Designing a minibinder against bacterial YbeY

The site on YbeY, a bacterial rRNA maturation RNase, posed a problem of mixed chemistry. Acidic side chains on its strands lay near basic ones, while nonpolar patches were scattered over a helix, a strand and long loops. A binder had to cover those patches and also accommodate the charges around them. All structures and binding outcomes here were computational predictions, not experimental measurements.

Target sequence: MIQIEIVADAKFPFDRTALRIHLTKVLVKYKLVDDVEIDVQVVGGRKMSELHKIYMELPGPTDVLSFPLNDPADDRPFISSPDGILRLGDIVVCYSEAVTQALEKQCKVDSQIQFLAEHGLMHLLGFHHE

Starting binder, 78 residues: MSLLDRFREVFREIRRMLRRGGRLDKREILRPYKRLQKARKELMREAARDDEEVREAFREMKKSHRLFYPLWRRFREQ

Backbone model:
Amino acid sequence: MIQIEIVADAKFPFDRTALRIHLTKVLVKYKLVDDVEIDVQVVGGRKMSELHKIYMELPGPTDVLSFPLNDPADDRPFISSPDGILRLGDIVVCYSEAVTQALEKQCKVDSQIQFLAEHGLMHLLGFHHE
Amino acid sequence: MSLLDRFREVFREIRRMLRRGGRLDKREILRPYKRLQKARKELMREAARDDEEVREAFREMKKSHRLFYPLWRRFREQ
Repeated sequence: MIQIEIVADAKFPFDRTALRIHLTKVLVKYKLVDDVEIDVQVVGGRKMSELHKIYMELPGPTDVLSFPLNDPADDRPFISSPDGILRLGDIVVCYSEAVTQALEKQCKVDSQIQFLAEHGLMHLLGFHHE
Repeated sequence: MSLLDRFREVFREIRRMLRRGGRLDKREILRPYKRLQKARKELMREAARDDEEVREAFREMKKSHRLFYPLWRRFREQ
């Protein structure tokens, strides 16, 4: 079972079901279909700026952050856990950055949130983009 | 008890288990694992300010996989 927990303040409207479906499709593509969990938050610029500073030591908001739970020194990622649930980690998407980027790209905010969350998921899976 | 103290307490438990040697019981491993996951979720949801206690809690959270997975690996291989 794939479990995608989504948390957001009600003042950040978006289609949670579409986001869950989108990320599920990505996980299925990489054959991560049984007992997998990821946590997703959609936050405002202030919380994103705090997380960006704490985690990356960089100022200002960014569009997406990921917090992987796999051991970065382990060359066999996705090791099973004691309770049988593979937890990949946390993805945090900045709502205001998604709105700005959606406007720039002339796409729906829901589409941009899905795009950013997928980017974060790829990072949790170990794909590094430069 | 602060989130920082909760991480440190669980880490002390994990370190004691690693030093002890011998065979590991699955229940002994499940307890610190679940405590780490609960603390992580609370930190991720409740952290709103960049202050020293929050920064230290995140540093402890980042250590969690480095400290826990050797214990889990040892259990699997025994």

The binder met the target with its second and third helices and the loop between them. Each candidate was made from the best design so far, called the baseline, and compared with it.

Candidate 1. Mutating Y to G at position 33 and R to D at position 40 likely made the binder far looser than the baseline. Both residues sat on helix 2. Y33 had lain against target S81, P82, D83 and R87, with a hydrogen bond to R87, while R40 had formed salt bridges with target D39 and D90. The candidate could not be placed reliably. Glycine removed the ring and aspartate brought negative charge toward two acids, so either could have been responsible.

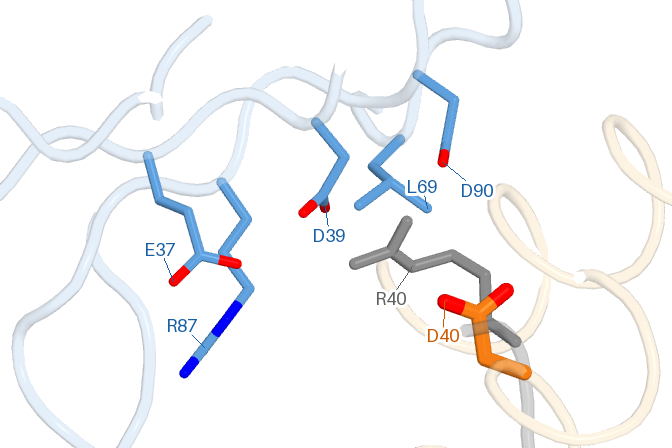
R to D at position 40, laid onto the earlier pose near target D39, R87 and D90, with the old side chain gray, the new one orange and target residues blue. In every panel, a dashed line is a polar contact in that particular model; only those that persist from model to model count as bonds in the text.

Candidate 2. The variant with Y to R at position 33 and R to H at position 49 was predicted to lose much of its affinity. R33 gave up the tyrosine's packing and hydrogen bond and put a positive charge beside target R87. Binder salt bridges from R40 to target D39 and from K41 to target E37 also disappeared. Loop position 49 only grazed the target with either residue, making position 33 the likelier cause.

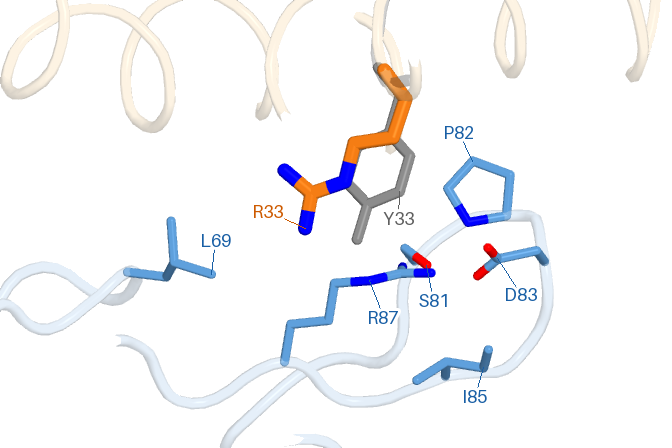
Y to R at position 33, with target S81, P82, D83 and R87.

Candidate 3. With I to N at position 29 and D to Y at position 50, the binder was expected to stick much less tightly. I29, on helix 2, had rested on target P82. D50, in the loop, had touched target E50, K53 and I54, forming a salt bridge with K53. No dependable pose emerged, so the loss of nonpolar cover for the proline could not be separated from the added bulk in the loop.

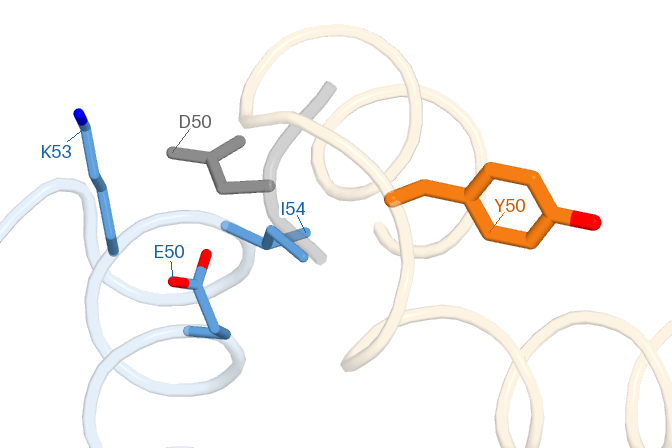
D to Y at position 50, laid onto the earlier pose beside target E50, K53 and I54.

Candidate 4. Changing R to S at position 40 and R to H at position 55 likely loosened binding greatly. S40 made no lasting contact, forfeiting the salt bridges to target D39 and D90 and the packing on L69. H55, on helix 3, still lay against target I54, although binder D50 lost its contacts with target E50 and I54. Serine was probably too short, and lacked the charge, to serve the acidic pair.

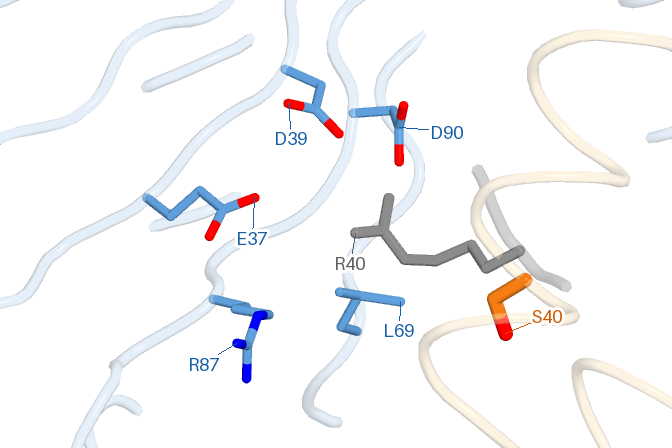
R to S at position 40, with target D39, L69 and D90.

Candidate 5. Y to H at position 33 together with H to N at position 65 lowered the predicted affinity. H33 kept the hydrogen bond to target R87 and the contacts with S81 and P82, but no longer packed against D83 or R87. N65, on helix 3, retained target L69 and let go of N70. Both smaller side chains covered less surface, which may explain the decline.

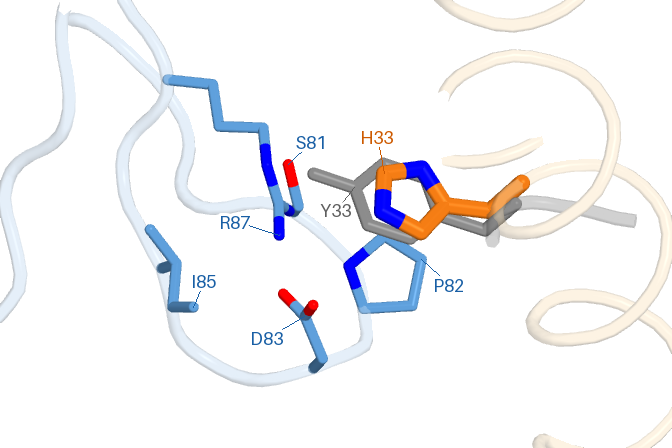
Y to H at position 33, with target S81, P82, D83 and R87.

Candidate 6. The binder carrying R to K at position 40 and Y to V at position 69 was expected to hold on far more weakly, and its placement was uncertain. Binder Y69, on helix 3, had made no steady contact in this baseline. Lysine kept the charge at position 40 but lacked arginine's broad guanidinium group, which may have been needed to span target D39 and D90. Valine, a poor helix former, could also have contributed.

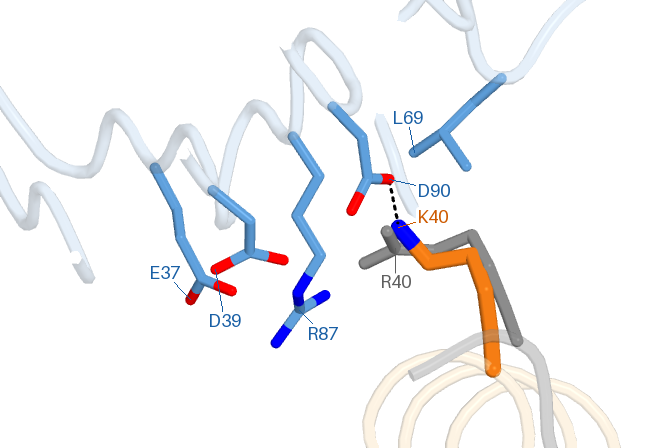
R to K at position 40, with target D39, R87 and D90.

Candidate 7. L to F at position 30 and K to N at position 41 likely produced a much looser binder. On helix 2, L30 had packed against target P82 and D83, and K41 had paired with target E37 and D39. The model found no convincing arrangement. Neutral asparagine could not replace those salt bridges, though the larger residue at position 30 might have shared the blame.

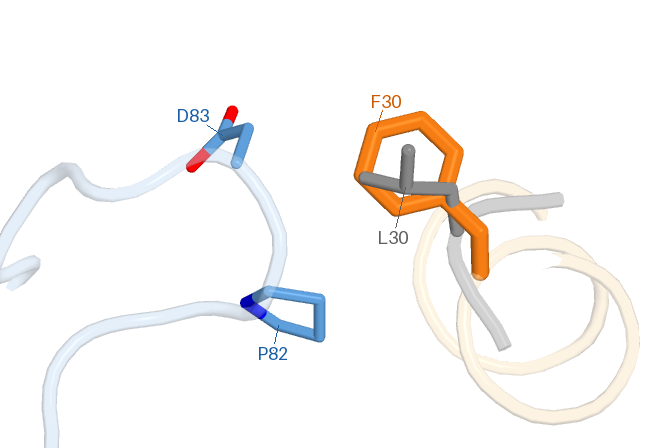
L to F at position 30, with target P82 and D83.

Candidate 8. With M to F at position 61 and H to N at position 65, the design was predicted to gain affinity. M61, on helix 3, had made no consistent contact, whereas F61 packed on target L69. N65 only brushed target P68 and L69. Elsewhere, binder K26 reached target P82 and binder R76 reached target I79. Since N65 had also appeared in the weaker candidate 5, the new ring against leucine was the more plausible source of the gain, though it was never tested alone. Both mutations entered the baseline.

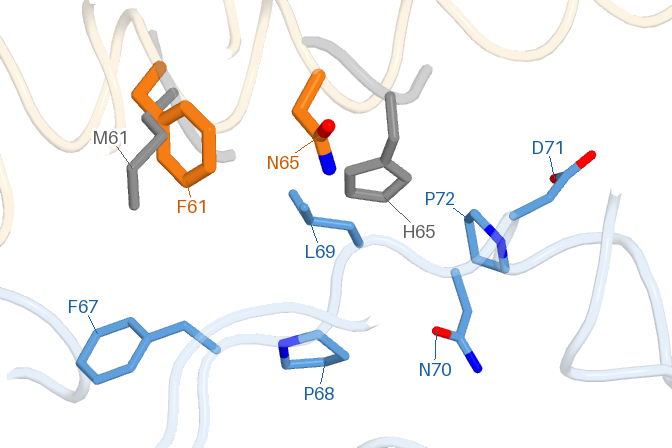
M to F at position 61 and H to N at position 65, with target F67, P68, L69 and N70.

Candidate 9. In the model, Y to F at position 33 and Y to N at position 69 made the binder stick far less tightly. F33 preserved most of the packing but, lacking a hydroxyl, lost the hydrogen bond to target R87. In the new baseline, binder Y69 had lain along target L69, N70 and D71 and hydrogen bonded to the backbone of the first two. Asparagine there merely skimmed target D71 and D74. The loss of either tyrosine could have mattered.

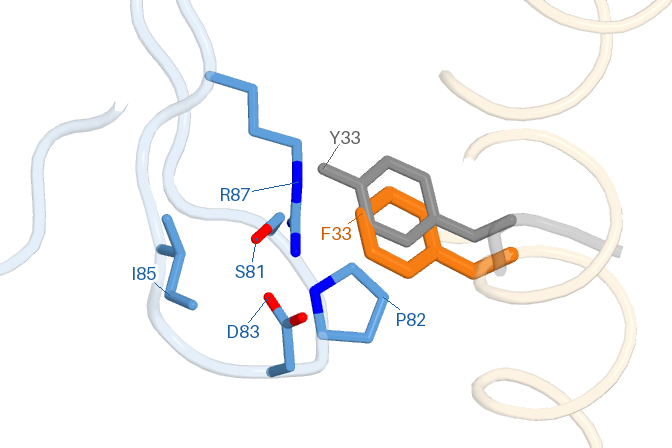
Y to F at position 33, with target S81, P82, D83 and R87.

Candidate 10. Mutating L to F at position 30 and R to D at position 76 likely left the binder looser than the baseline. F30 still touched target P82 and D83, but neighbouring binder residues I29, Y33 and K34 each lost a contact with that pair, suggesting that the ring disturbed the fit. On helix 3, D76 also lost the arginine's packing against target I79.

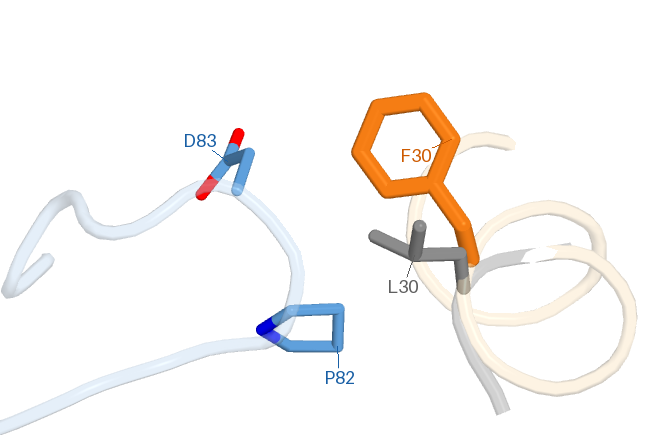
L to F at position 30, beside target P82 and D83.

Candidate 11. The variant with R to S at position 49 and D to A at position 50 was computed to gain affinity. In this baseline, binder R49 had been close to target R46, and binder D50 close to target E50. The mutations removed both like-charge pairings from the loop. A50 kept the backbone hydrogen bond to target E50 and the packing on I54, but surrendered the salt bridge to K53. Reduced repulsion may have outweighed that loss, although neither mutation was isolated. Both were carried forward.

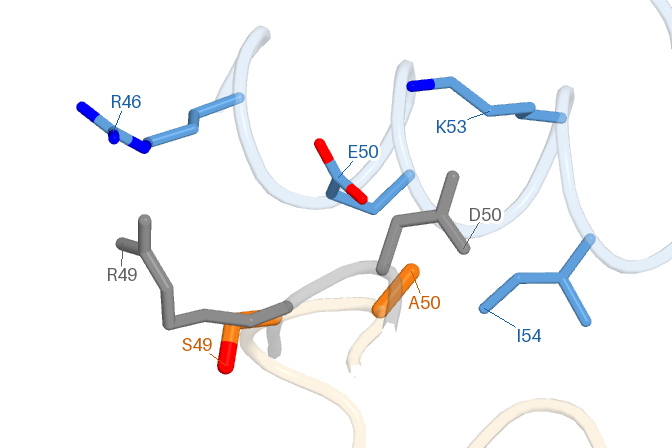
R to S at position 49 and D to A at position 50, with target R46, E50, K53 and I54.

Candidate 12. Q to D at position 37 and F to M at position 58 were expected to weaken the binder's grip sharply. D37, on helix 2, added a salt bridge to target R87, but binder K41 lost its bridge to target D39. On helix 3, F58 had covered target L51 and I54; M58 met I54 and Y55 instead, and binder F61 came off target L69. The new ion pair apparently did not compensate for these disturbances.

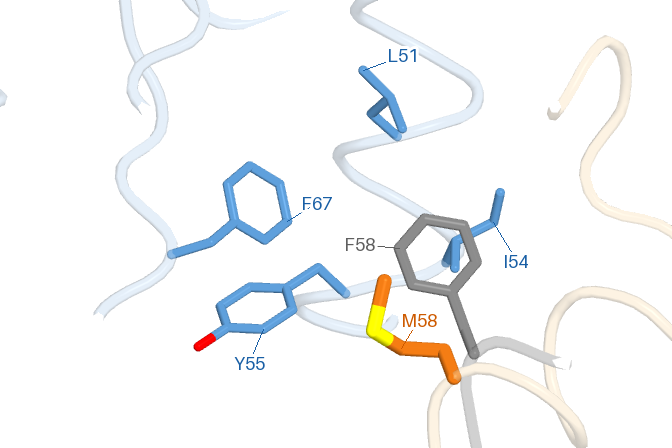
F to M at position 58, with target L51, I54, Y55 and F67.

Candidate 13. Changing Y to H at position 33 and E to A at position 77 likely loosened binding. H33 again kept the hydrogen bond to target R87 while losing packing on D83 and R87, and binder W72 lost contact with target S80. Position 77 had no steady contact before or after, which pointed to the smaller ring as the probable cause.

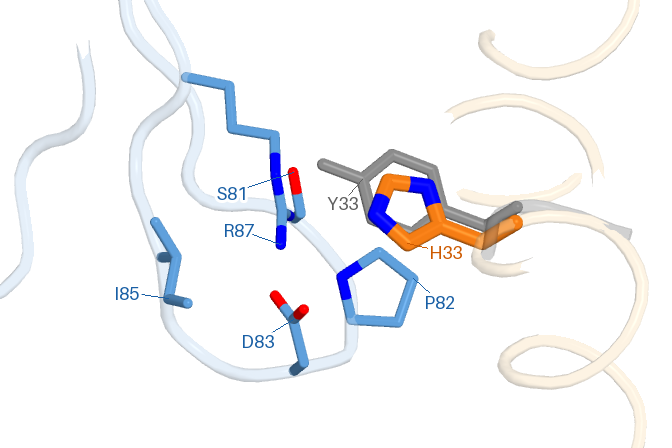
Y to H at position 33, beside target S81, P82, D83 and R87.

Candidate 14. With Y to H at position 33 and A to T at position 48, the binder was predicted to lose affinity. Loop position 48 made only glancing contact with target E50 in either form. H33 showed the same reduced packing, while binder K26 left target P82 and binder Y69 stopped packing on target L69. The repetition suggested that the hydrogen bond to target R87 was insufficient without tyrosine's larger surface.

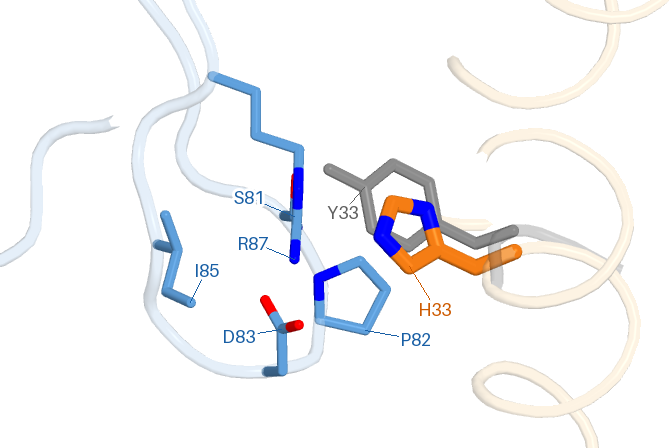
Y to H at position 33, near target S81, P82, D83 and R87.

Candidate 15. Y to H at position 33 with R to L at position 76 was modelled to stick much less tightly. H33 hydrogen bonded to target S81 and R87 but still packed on less surface than tyrosine. L76 escaped the like charge of the target's own R76, yet lost contact with I79. Binder Y69 shifted toward target I79, losing packing on L69 and its hold on N70. The drop exceeded those of the other H33 candidates, suggesting an added cost from replacing the arginine.

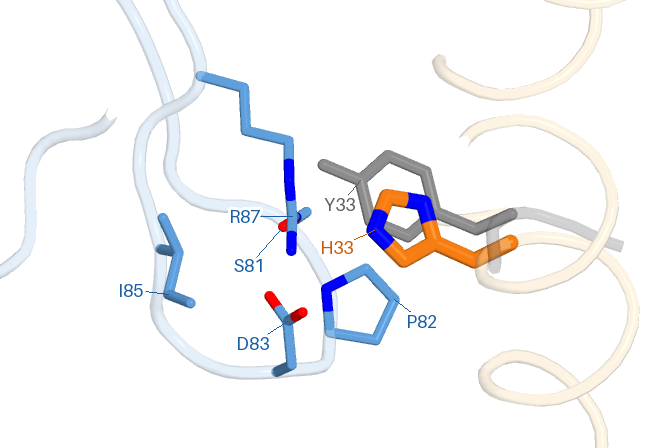
Y to H at position 33, shown with target S81, P82, D83 and R87.

Candidate 16. Mutating K to E at position 26 and R to W at position 45, both on helix 2, likely made a far looser binder. E26 lost the lysine's contact with target P82. W45 packed on target V7 and Q41, but the backbone hydrogen bond to K47 disappeared. Binder F61 also left target L69, and binder Y69 lost its hydrogen bond to target N70. The tryptophan's new contacts may have come at the expense of the fit along helix 3.

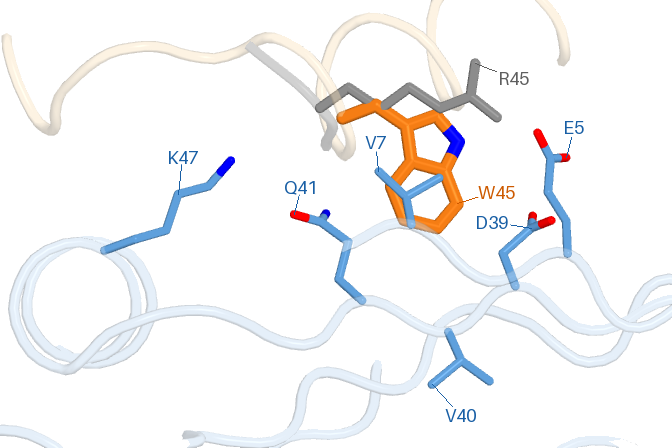
R to W at position 45, with target V7, Q41 and K47.

The best design was candidate 11, which had a confidently modelled interface and was predicted to bind more tightly than the start. It carried R to S at position 49, D to A at position 50, M to F at position 61 and H to N at position 65.

Final sequence: MSLLDRFREVFREIRRMLRRGGRLDKREILRPYKRLQKARKELMREAASADEEVREAFREFKKSNRLFYPLWRRFREQ

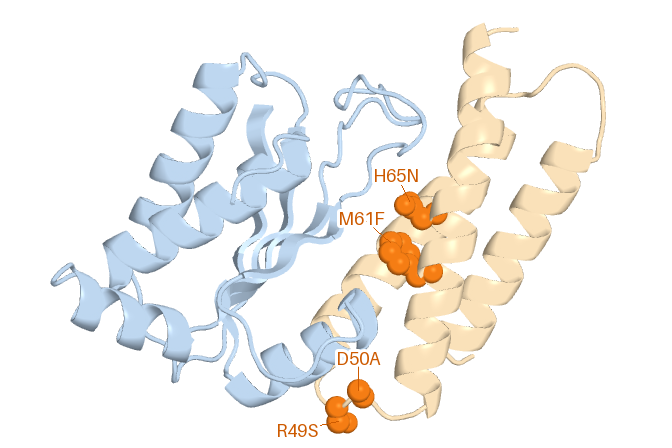
The final complex, with the target pale blue, the binder pale orange and the side chains that differ from the start as orange spheres.

On helix 2, the predictions favored tyrosine at binder position 33, supplying both packing against target S81 to D83 and a hydrogen bond to R87. They favored aliphatic residues at 29 and 30 against target P82, and R40 and K41 facing the acidic group of target E37, D39 and D90. On helix 3, the best design placed F58 on target L51 and I54, F61 on target L69, Y69 along target L69 to D71, W72 against target S80 to P82, and arginine at 76 on target I79. Small, uncharged residues were preferred at loop positions 49 and 50.

Because mutations came in pairs, each preference remained an inference. Taken together, the predictions argued against replacing binder Y33 or R40 even with similar residues, adding bulk at positions 30, 45 or 50, and trading established packing for a single new contact.